Side-chain changes in a nanobody against a gamma-glutamylcyclotransferase family protein

This site on a gamma-glutamylcyclotransferase family protein from Rhodothermales consists mostly of loops, in which exposed backbone lies beside charged and hydrophobic side chains. A binder must cover the nonpolar patches while leaving the polar groups with hydrogen-bond partners. All structures here are predicted, and effects on binding are computed from their interfaces rather than measured.

Target: MTNAPSHLMTYGSLMQATGMQQKLGVAPQLAFEAPCHVHGRLYDLGDFPGAVPVQEGAGDDEDATVQGELYRLRSTNVLTRIDQYEGYDPNRESASLFVRRPVIAKPMDIRAWIYWYNGSVDGVPVVESGQWPAGHQGAA

Starting nanobody: QVQLVESGGGLVQPGGRLRLSCAASGFTSKGYTMQWYRQSPGTERELVAAIISHNDSTDYGDSVKGRFTISRDNAKTTVYLEMNSLKPEDTATYYCSAKVKGDQYWGRGTQVTVSS

This is the structural model for those sequences.
């Protein structure tokens, strides 16, 4: 119980600029804190991205990062709604499109929930910048 | 517009086998899940099997484990349900479904009847 993250890292369709937090009715439960990044590799799935975990120092993935946003959760009840949206079923993880896992959000070193893509990335383009949407990296 | 078209339903004797197919088209995303559900009159739809697009990660309802197998054809976005050792209790309308984030799509269904 006390080890559960109280934060959420978003990197795709749930980031502020998409408007999806408002559409899902979850925006009041998500308090934006900061931009952040996590170790991971970002893939272009078309209408949304999918990130997969990597380990620091794991060969070609050593420096791979995913850029995103860090939110404090005002209530853990919001995760039920976000799970439905992301296609995560904790009772059927092997058939879930995304899976919710703890991660360390950098640079602040805060434990956060992230939704990792659970499908194959064979033939799926990498987003080399780690930032979604890919054109968004030019708007810094 | 996602379209899901089931085929392969029919009448079969107990202990028999059937193969259902679901042809899927119109996806704009590479990431989605496909499912088979079934429903008998007077009951709620029941998950039978699920598979994630682009990998072979699968899940099954308890009543069909070991008898049914979900699989897919990577080249044609077709999902199959191989049904073996069929029982009268498997009689139902079988629906193909797909889920992409918050959107869910359904086929029209195909009837499977296992007569005793």
């Amino acid at each position: 119980m006390t080890n559960a993250p109280s934060h959420l890292m978003t990197y795709g369709s749930l980031m502020q600029a998409t408007g999806m937090q408002q559409k899902l009715g979850v925006a009041p439960q998500l308090a934006f804190e900061a931009p952040c990044h996590v170790h991971g590799r970002l893939y272009d799935l078309g209408d949304f991205p999918g990130a997969v975990p990597v380990q620091e120092g794991a060969g070609d993935d050593e420096d791979a990062t995913v850029q995103g946003e860090l939110y404090r959760l005002r209530s853990t009840n919001v995760l039920t709604r976000i799970d439905q949206y992301e296609g995560y079923d904790p009772n059927r993880e092997s058939a879930s499109l995304f899976v919710r896992r703890p991660v360390i959000a950098k640079p602040m070193d805060i434990r956060a929930w992230i939704y990792w893509y659970n499908g194959s990335v064979d033939g799926v383009p990498v987003v080399e910048s780690g930032q979604w949407p890919a054109g968004h990296q030019g708007a810094a | 517009q996602v379209q899901l078209v089931e085929s392969g339903g029919g009448l079969v004797q107990p202990g028999g086998r059937l193969r259902l197919s679901c042809a899927a088209s119109g996806f704009t995303s590479k990431g989605y899940t496909m499912q088979w559900y079934r429903q008998s009159p007077g009951t709620e739809r029941e998950l039978v099997a699920a598979i994630i697009s682009h990998n072979d990660s699968t899940d099954y309802g308890d009543s069909v484990k070991g008898r049914f197998t979900i699989s897919r054809d990577n080249a044609k976005t077709t999902v199959y349900l191989e049904m073996n050792s069929l029982k009268p209790e498997d009689t139902a309308t079988y629906y193909c479904s797909a889920k992409v984030k918050g959107d869910q799509y359904w086929g029209r269904g195909t009837q499977v009847t296992v007569s005793s």

Numbering is sequential along each chain and follows no antibody scheme. Initially, the binder's CDR1 loop meets target L45, D47 and F48, CDR2 lies along the target loops around S94 and S120, and CDR3 reaches target F48, Y85 and E86. Each round modifies the working design, the best so far.

Round 1 makes A50M and S57W in CDR2, and the variant is expected to be a much weaker binder. Originally, A50 grazes target A95 and S57 hydrogen-bonds to the backbone of target S94. The variant has no reliable pose, so crowding by the larger side chains is only a possible explanation.

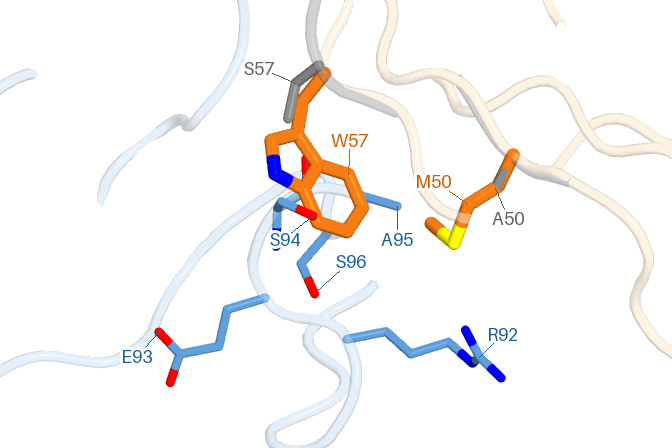
S57W and A50M are overlaid on the earlier pose near target S94 and A95, with old side chains gray, new ones orange and target residues blue. Throughout, dashed lines are the polar contacts of just the one model drawn; the text counts only contacts that most of the models share.

In round 2, Y32H and N55M are predicted to be strongly deleterious. Beforehand, Y32 in CDR1 only brushes target L97, while N55 in CDR2 rests against target G119 and S120. The altered nanobody cannot be placed with confidence, and neither change can be singled out.

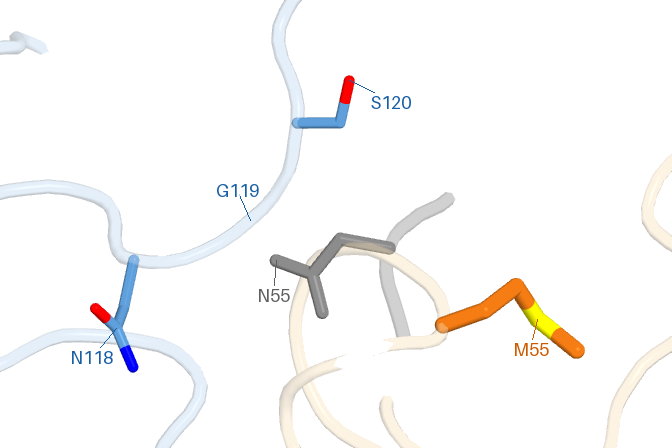
N55M is overlaid on the earlier pose beside target N118, G119 and S120.

Round 3 combines T58A in CDR2 with G102L in CDR3 and comes out ahead in the prediction. Binder position 58 hydrogen-bonds to target S94 through its own backbone, so alanine preserves the bond. Where glycine scarcely reached target Y85, leucine lies against both Q84 and Y85. Covering this helix plausibly outweighs the loss of the binder's H54 bond to target S120 and K101 contact with target F98. Both changes are kept.

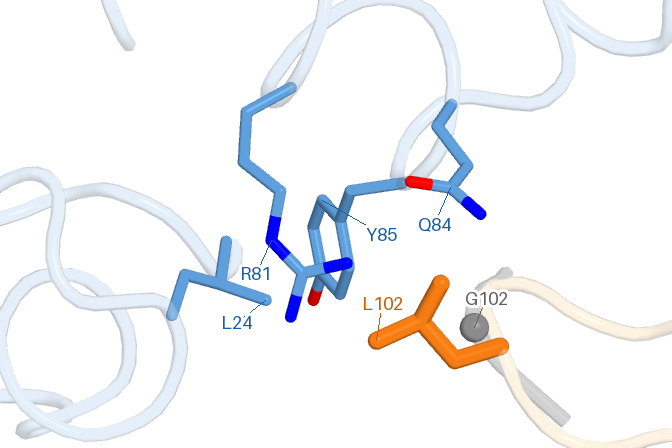
G102L is shown with target L24, R81, Q84 and Y85.

With K30R and Y32I in CDR1, the round 4 variant is expected to be a weaker binder. R30 retains the backbone bond to target L45 but stops packing against it, and I32 remains marginal to target L97. CDR2 also loses contacts, including the A58 bond to target S94.

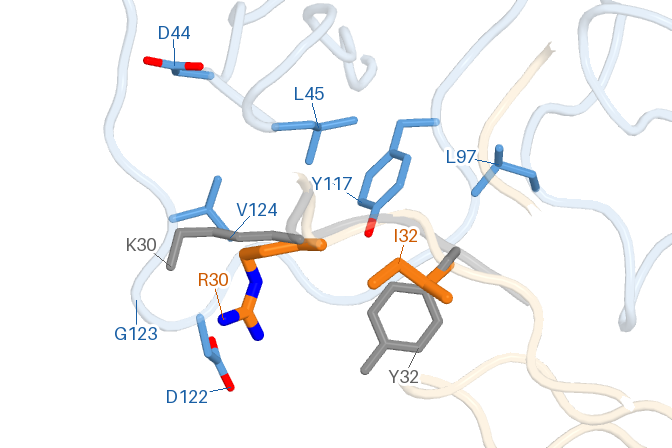
K30R and Y32I appear with target L45, L97 and V124.

Round 5 pairs S29M with A50M and falls far behind in the prediction. S29 normally hydrogen-bonds to the backbone of target L45, which a methionine side chain cannot replicate. No dependable pose emerges, as in round 1, so the shared A50M may also be responsible.

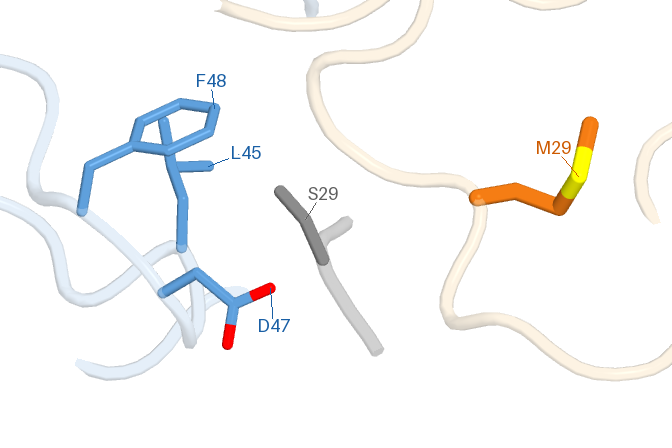
S29M is overlaid on the earlier pose near target L45, D47 and F48.

S29A and I52L, in round 6, are predicted to be strongly deleterious. Alanine still touches target F48 but lacks the hydroxyl that bonded to L45. In CDR2, leucine keeps target A95 and gains L97 while giving up S96, N118 and G119. New CDR3 contacts apparently do not compensate.

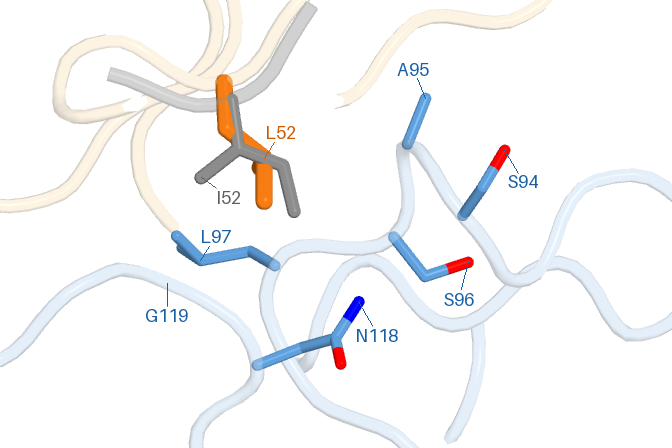
I52L is shown among target A95, S96, L97, N118 and G119.

Round 7 introduces I51D and D59A in CDR2 and comes out behind in the prediction. Shortening D59 removes its packing against target R92, and neighboring A58 loses its bond to target S94. Binder position 51 has no stable target contact either way, although a charge there might disturb the nanobody's own packing.

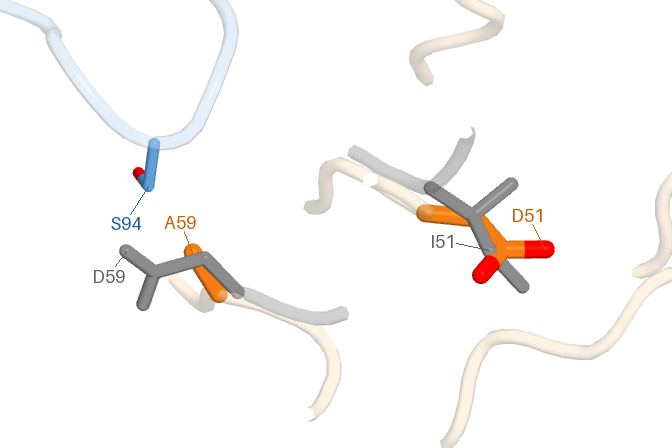
D59A and I51D appear with target S94, with the old binder overlaid on the new pose.

The round 8 variant, carrying K30I and H54R, is expected to be a stronger binder. I30 keeps the backbone bond to target L45 and the packing against L45 and V124, a nonpolar pair suited to isoleucine. Whereas H54 merely rested against target S120, R54 hydrogen-bonds to the backbone of S120 and D122 and reaches V124. Elsewhere, binder Y60 gains a backbone bond to target R92, and binder L102 meets target L24. Either change may contribute, and both join the working design.

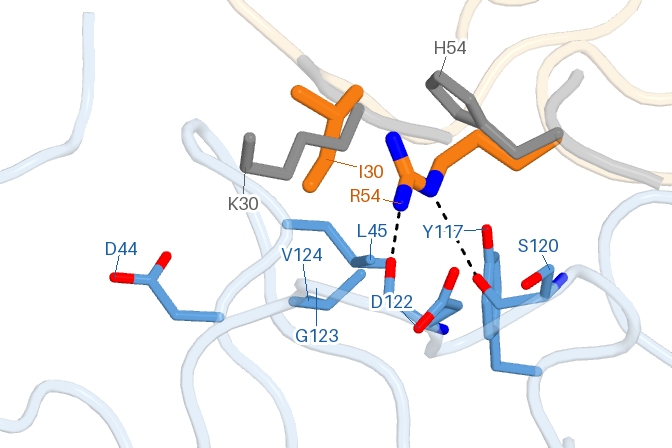
K30I and H54R are shown with target L45, S120, D122 and V124.

In round 9, I52T and R54F are predicted to be deleterious. I52 spans target A95 to L97 as well as N118 and G119, but the smaller threonine retains only A95. F54 takes over much of that surface while losing the bond to target D122. The pose shifts, and binder S29 no longer bonds to target L45.

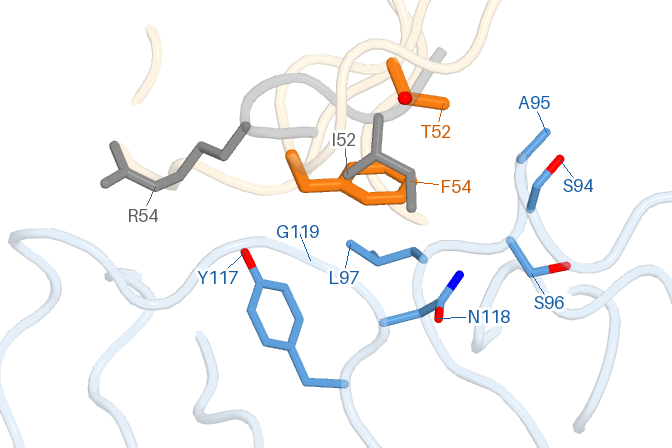
R54F and I52T appear with target A95, S96, L97, Y117 and G119.

Round 10 tests N55L with K101V and comes out far behind in the prediction. In the working design, N55 bonds to the backbone of target N118, while K101 lies along target F48 and Y85 and forms a salt bridge with E86. Valine has neither lysine's reach nor its charge, a plausible cause, although there is no trustworthy pose to check.

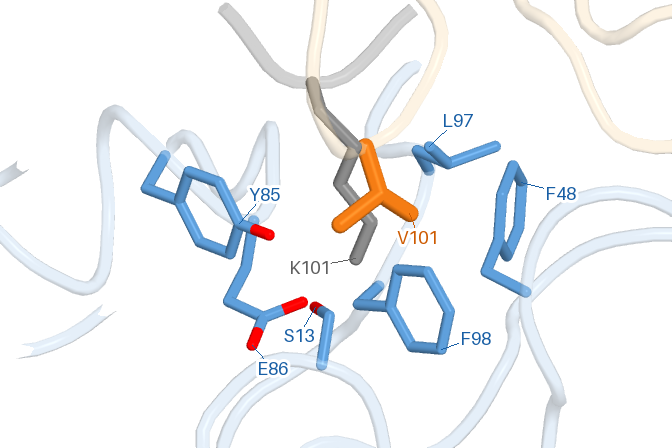
K101V is shown with target F48, Y85, E86 and F98.

I30F and K101S, in round 11, are expected to give a much weaker binder. Placement is again uncertain. Serine cannot form the salt bridge to target E86, and phenylalanine may be too bulky for isoleucine's place beside target L45 and V124.

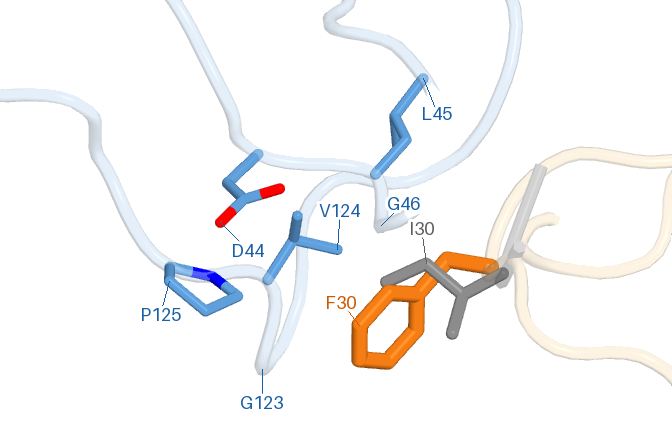
I30F appears beside target L45, G46 and V124.

Round 12 repeats S29A and I52L on the updated working design, and the pair is predicted to be deleterious. Leucine now preserves most of isoleucine's contacts, missing only target G119, while alanine again forfeits the bond to target L45. The better-preserved packing may explain why the penalty is milder than in round 6.

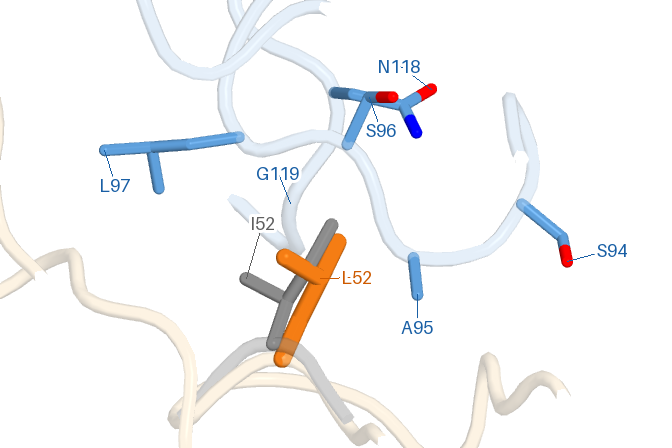
I52L is drawn with target S94 to L97, N118 and G119.

G31N and S57I put round 13 far behind in the prediction. N31 gains a bond to the backbone of target L45 and packs against L45 and F48, but binder T28 and S29 lose their hydrogen bonds, suggesting that the added side chain displaces its CDR1 neighbors. I57 touches target S94 without serine's hydrogen bond.

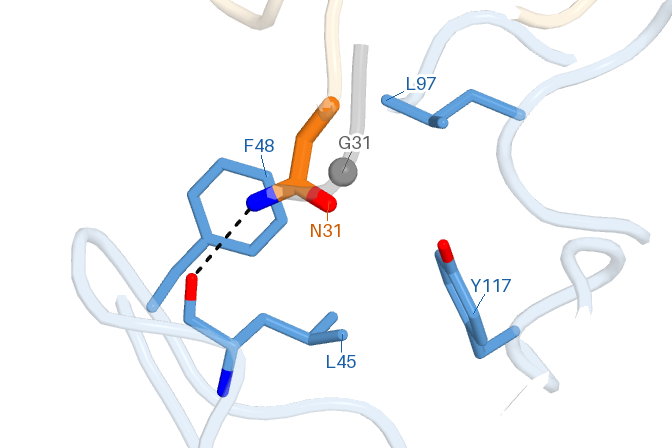
G31N is shown with target L45, F48, L97 and Y117.

The round 14 variant, with T28Y and R54T, is expected to be a weaker binder. Tyrosine reduces a hydrogen bond with target D47 to a glancing contact. T54 bonds to target Y117 and S120 but no longer reaches D122 or V124, and binder S57 loses its bond to target S94.

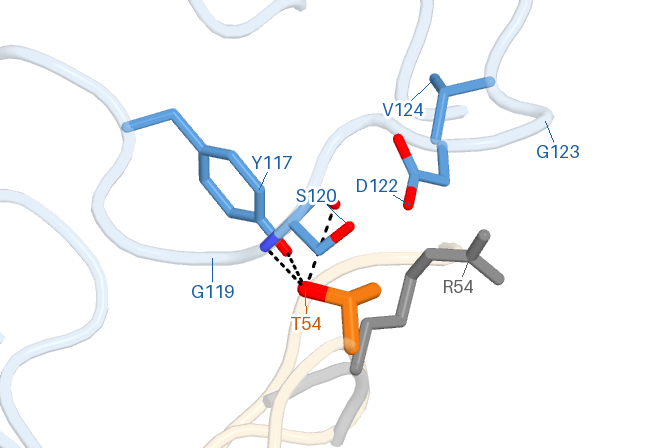
R54T appears with target Y117, S120, D122 and V124.

In round 15, N55R and D59F are predicted to be strongly deleterious. Phenylalanine removes the charge that paired D59 with target R92, and arginine adds bulk where N55 bonded to target N118. Either could matter, but the new contacts cannot be modelled reliably.

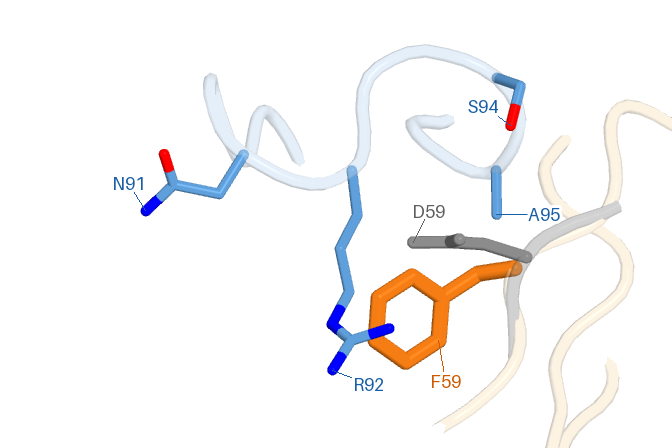
D59F is overlaid on the earlier pose near target N91, R92 and S94.

Round 16 brings G31Y and S57A, and the result is expected to be a much weaker binder. G31 lightly touches target L45, F48, L97 and Y117, which may leave no room for a ring, and alanine lacks the hydroxyl for bonding to target S94. No credible pose is available to test either explanation.

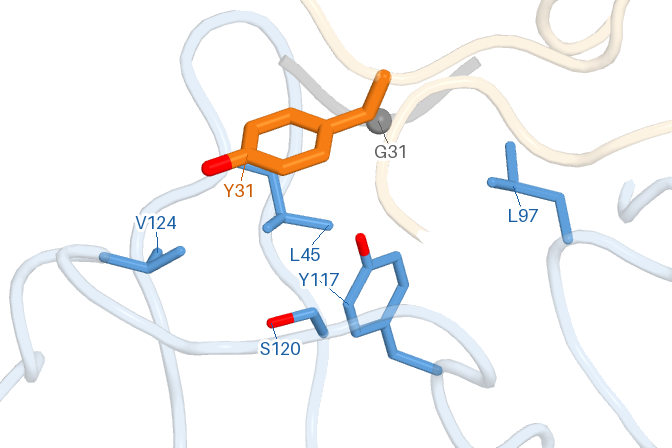
G31Y is shown among target L45, L97, Y117 and V124.

Round 17 makes S53N and N55S in CDR2 and comes out ahead in the prediction. N53 brushes target Y117, where serine had no lasting contact, and S55 exchanges the bond to target N118 for a light touch on S120. Binder S29 moves its packing from target F48 to D47, and binder R54 loses its backbone pairing with target S120. These contacts do not explain the gain. Both changes are kept.

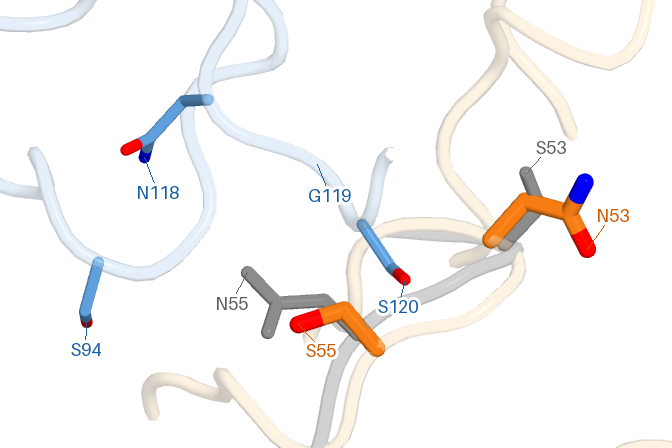
N55S and S53N appear with target S94, N118, G119 and S120.

The best design overall carries K30I, S53N, H54R, N55S, T58A and G102L. Its interface is modelled with confidence, and it is expected to be a much stronger binder than the starting nanobody.

Final nanobody: QVQLVESGGGLVQPGGRLRLSCAASGFTSIGYTMQWYRQSPGTERELVAAIINRSDSADYGDSVKGRFTISRDNAKTTVYLEMNSLKPEDTATYYCSAKVKLDQYWGRGTQVTVSS

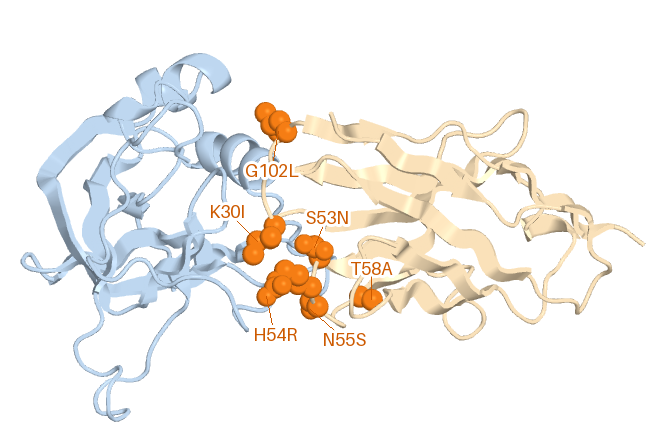
The final complex is shown with the target pale blue, the binder pale orange and the side chains that differ from the start as orange spheres.

Because every change was tested in a pair, preferences at single positions are inferences. The predictions favor small hydroxyl side chains at binder T28, S29 and S57, which bond to target D47 and the backbone of L45 and S94, respectively. They favor complementary charges, with binder D59 facing target R92 and binder K101 facing target E86, and a long hydrogen-bond donor at binder R54 to reach the backbone of target D122. Aliphatic binder residues supply packing: I30 against target L45 and V124, I52 against target A95, S96 and N118, and L102 against target L24, Q84 and Y85.

The predictions also favor keeping binder positions 31, 50 and 55 small. They argue against adding bulk there, removing either salt bridge, or trading the hydroxyl hydrogen bonds for hydrophobic contact.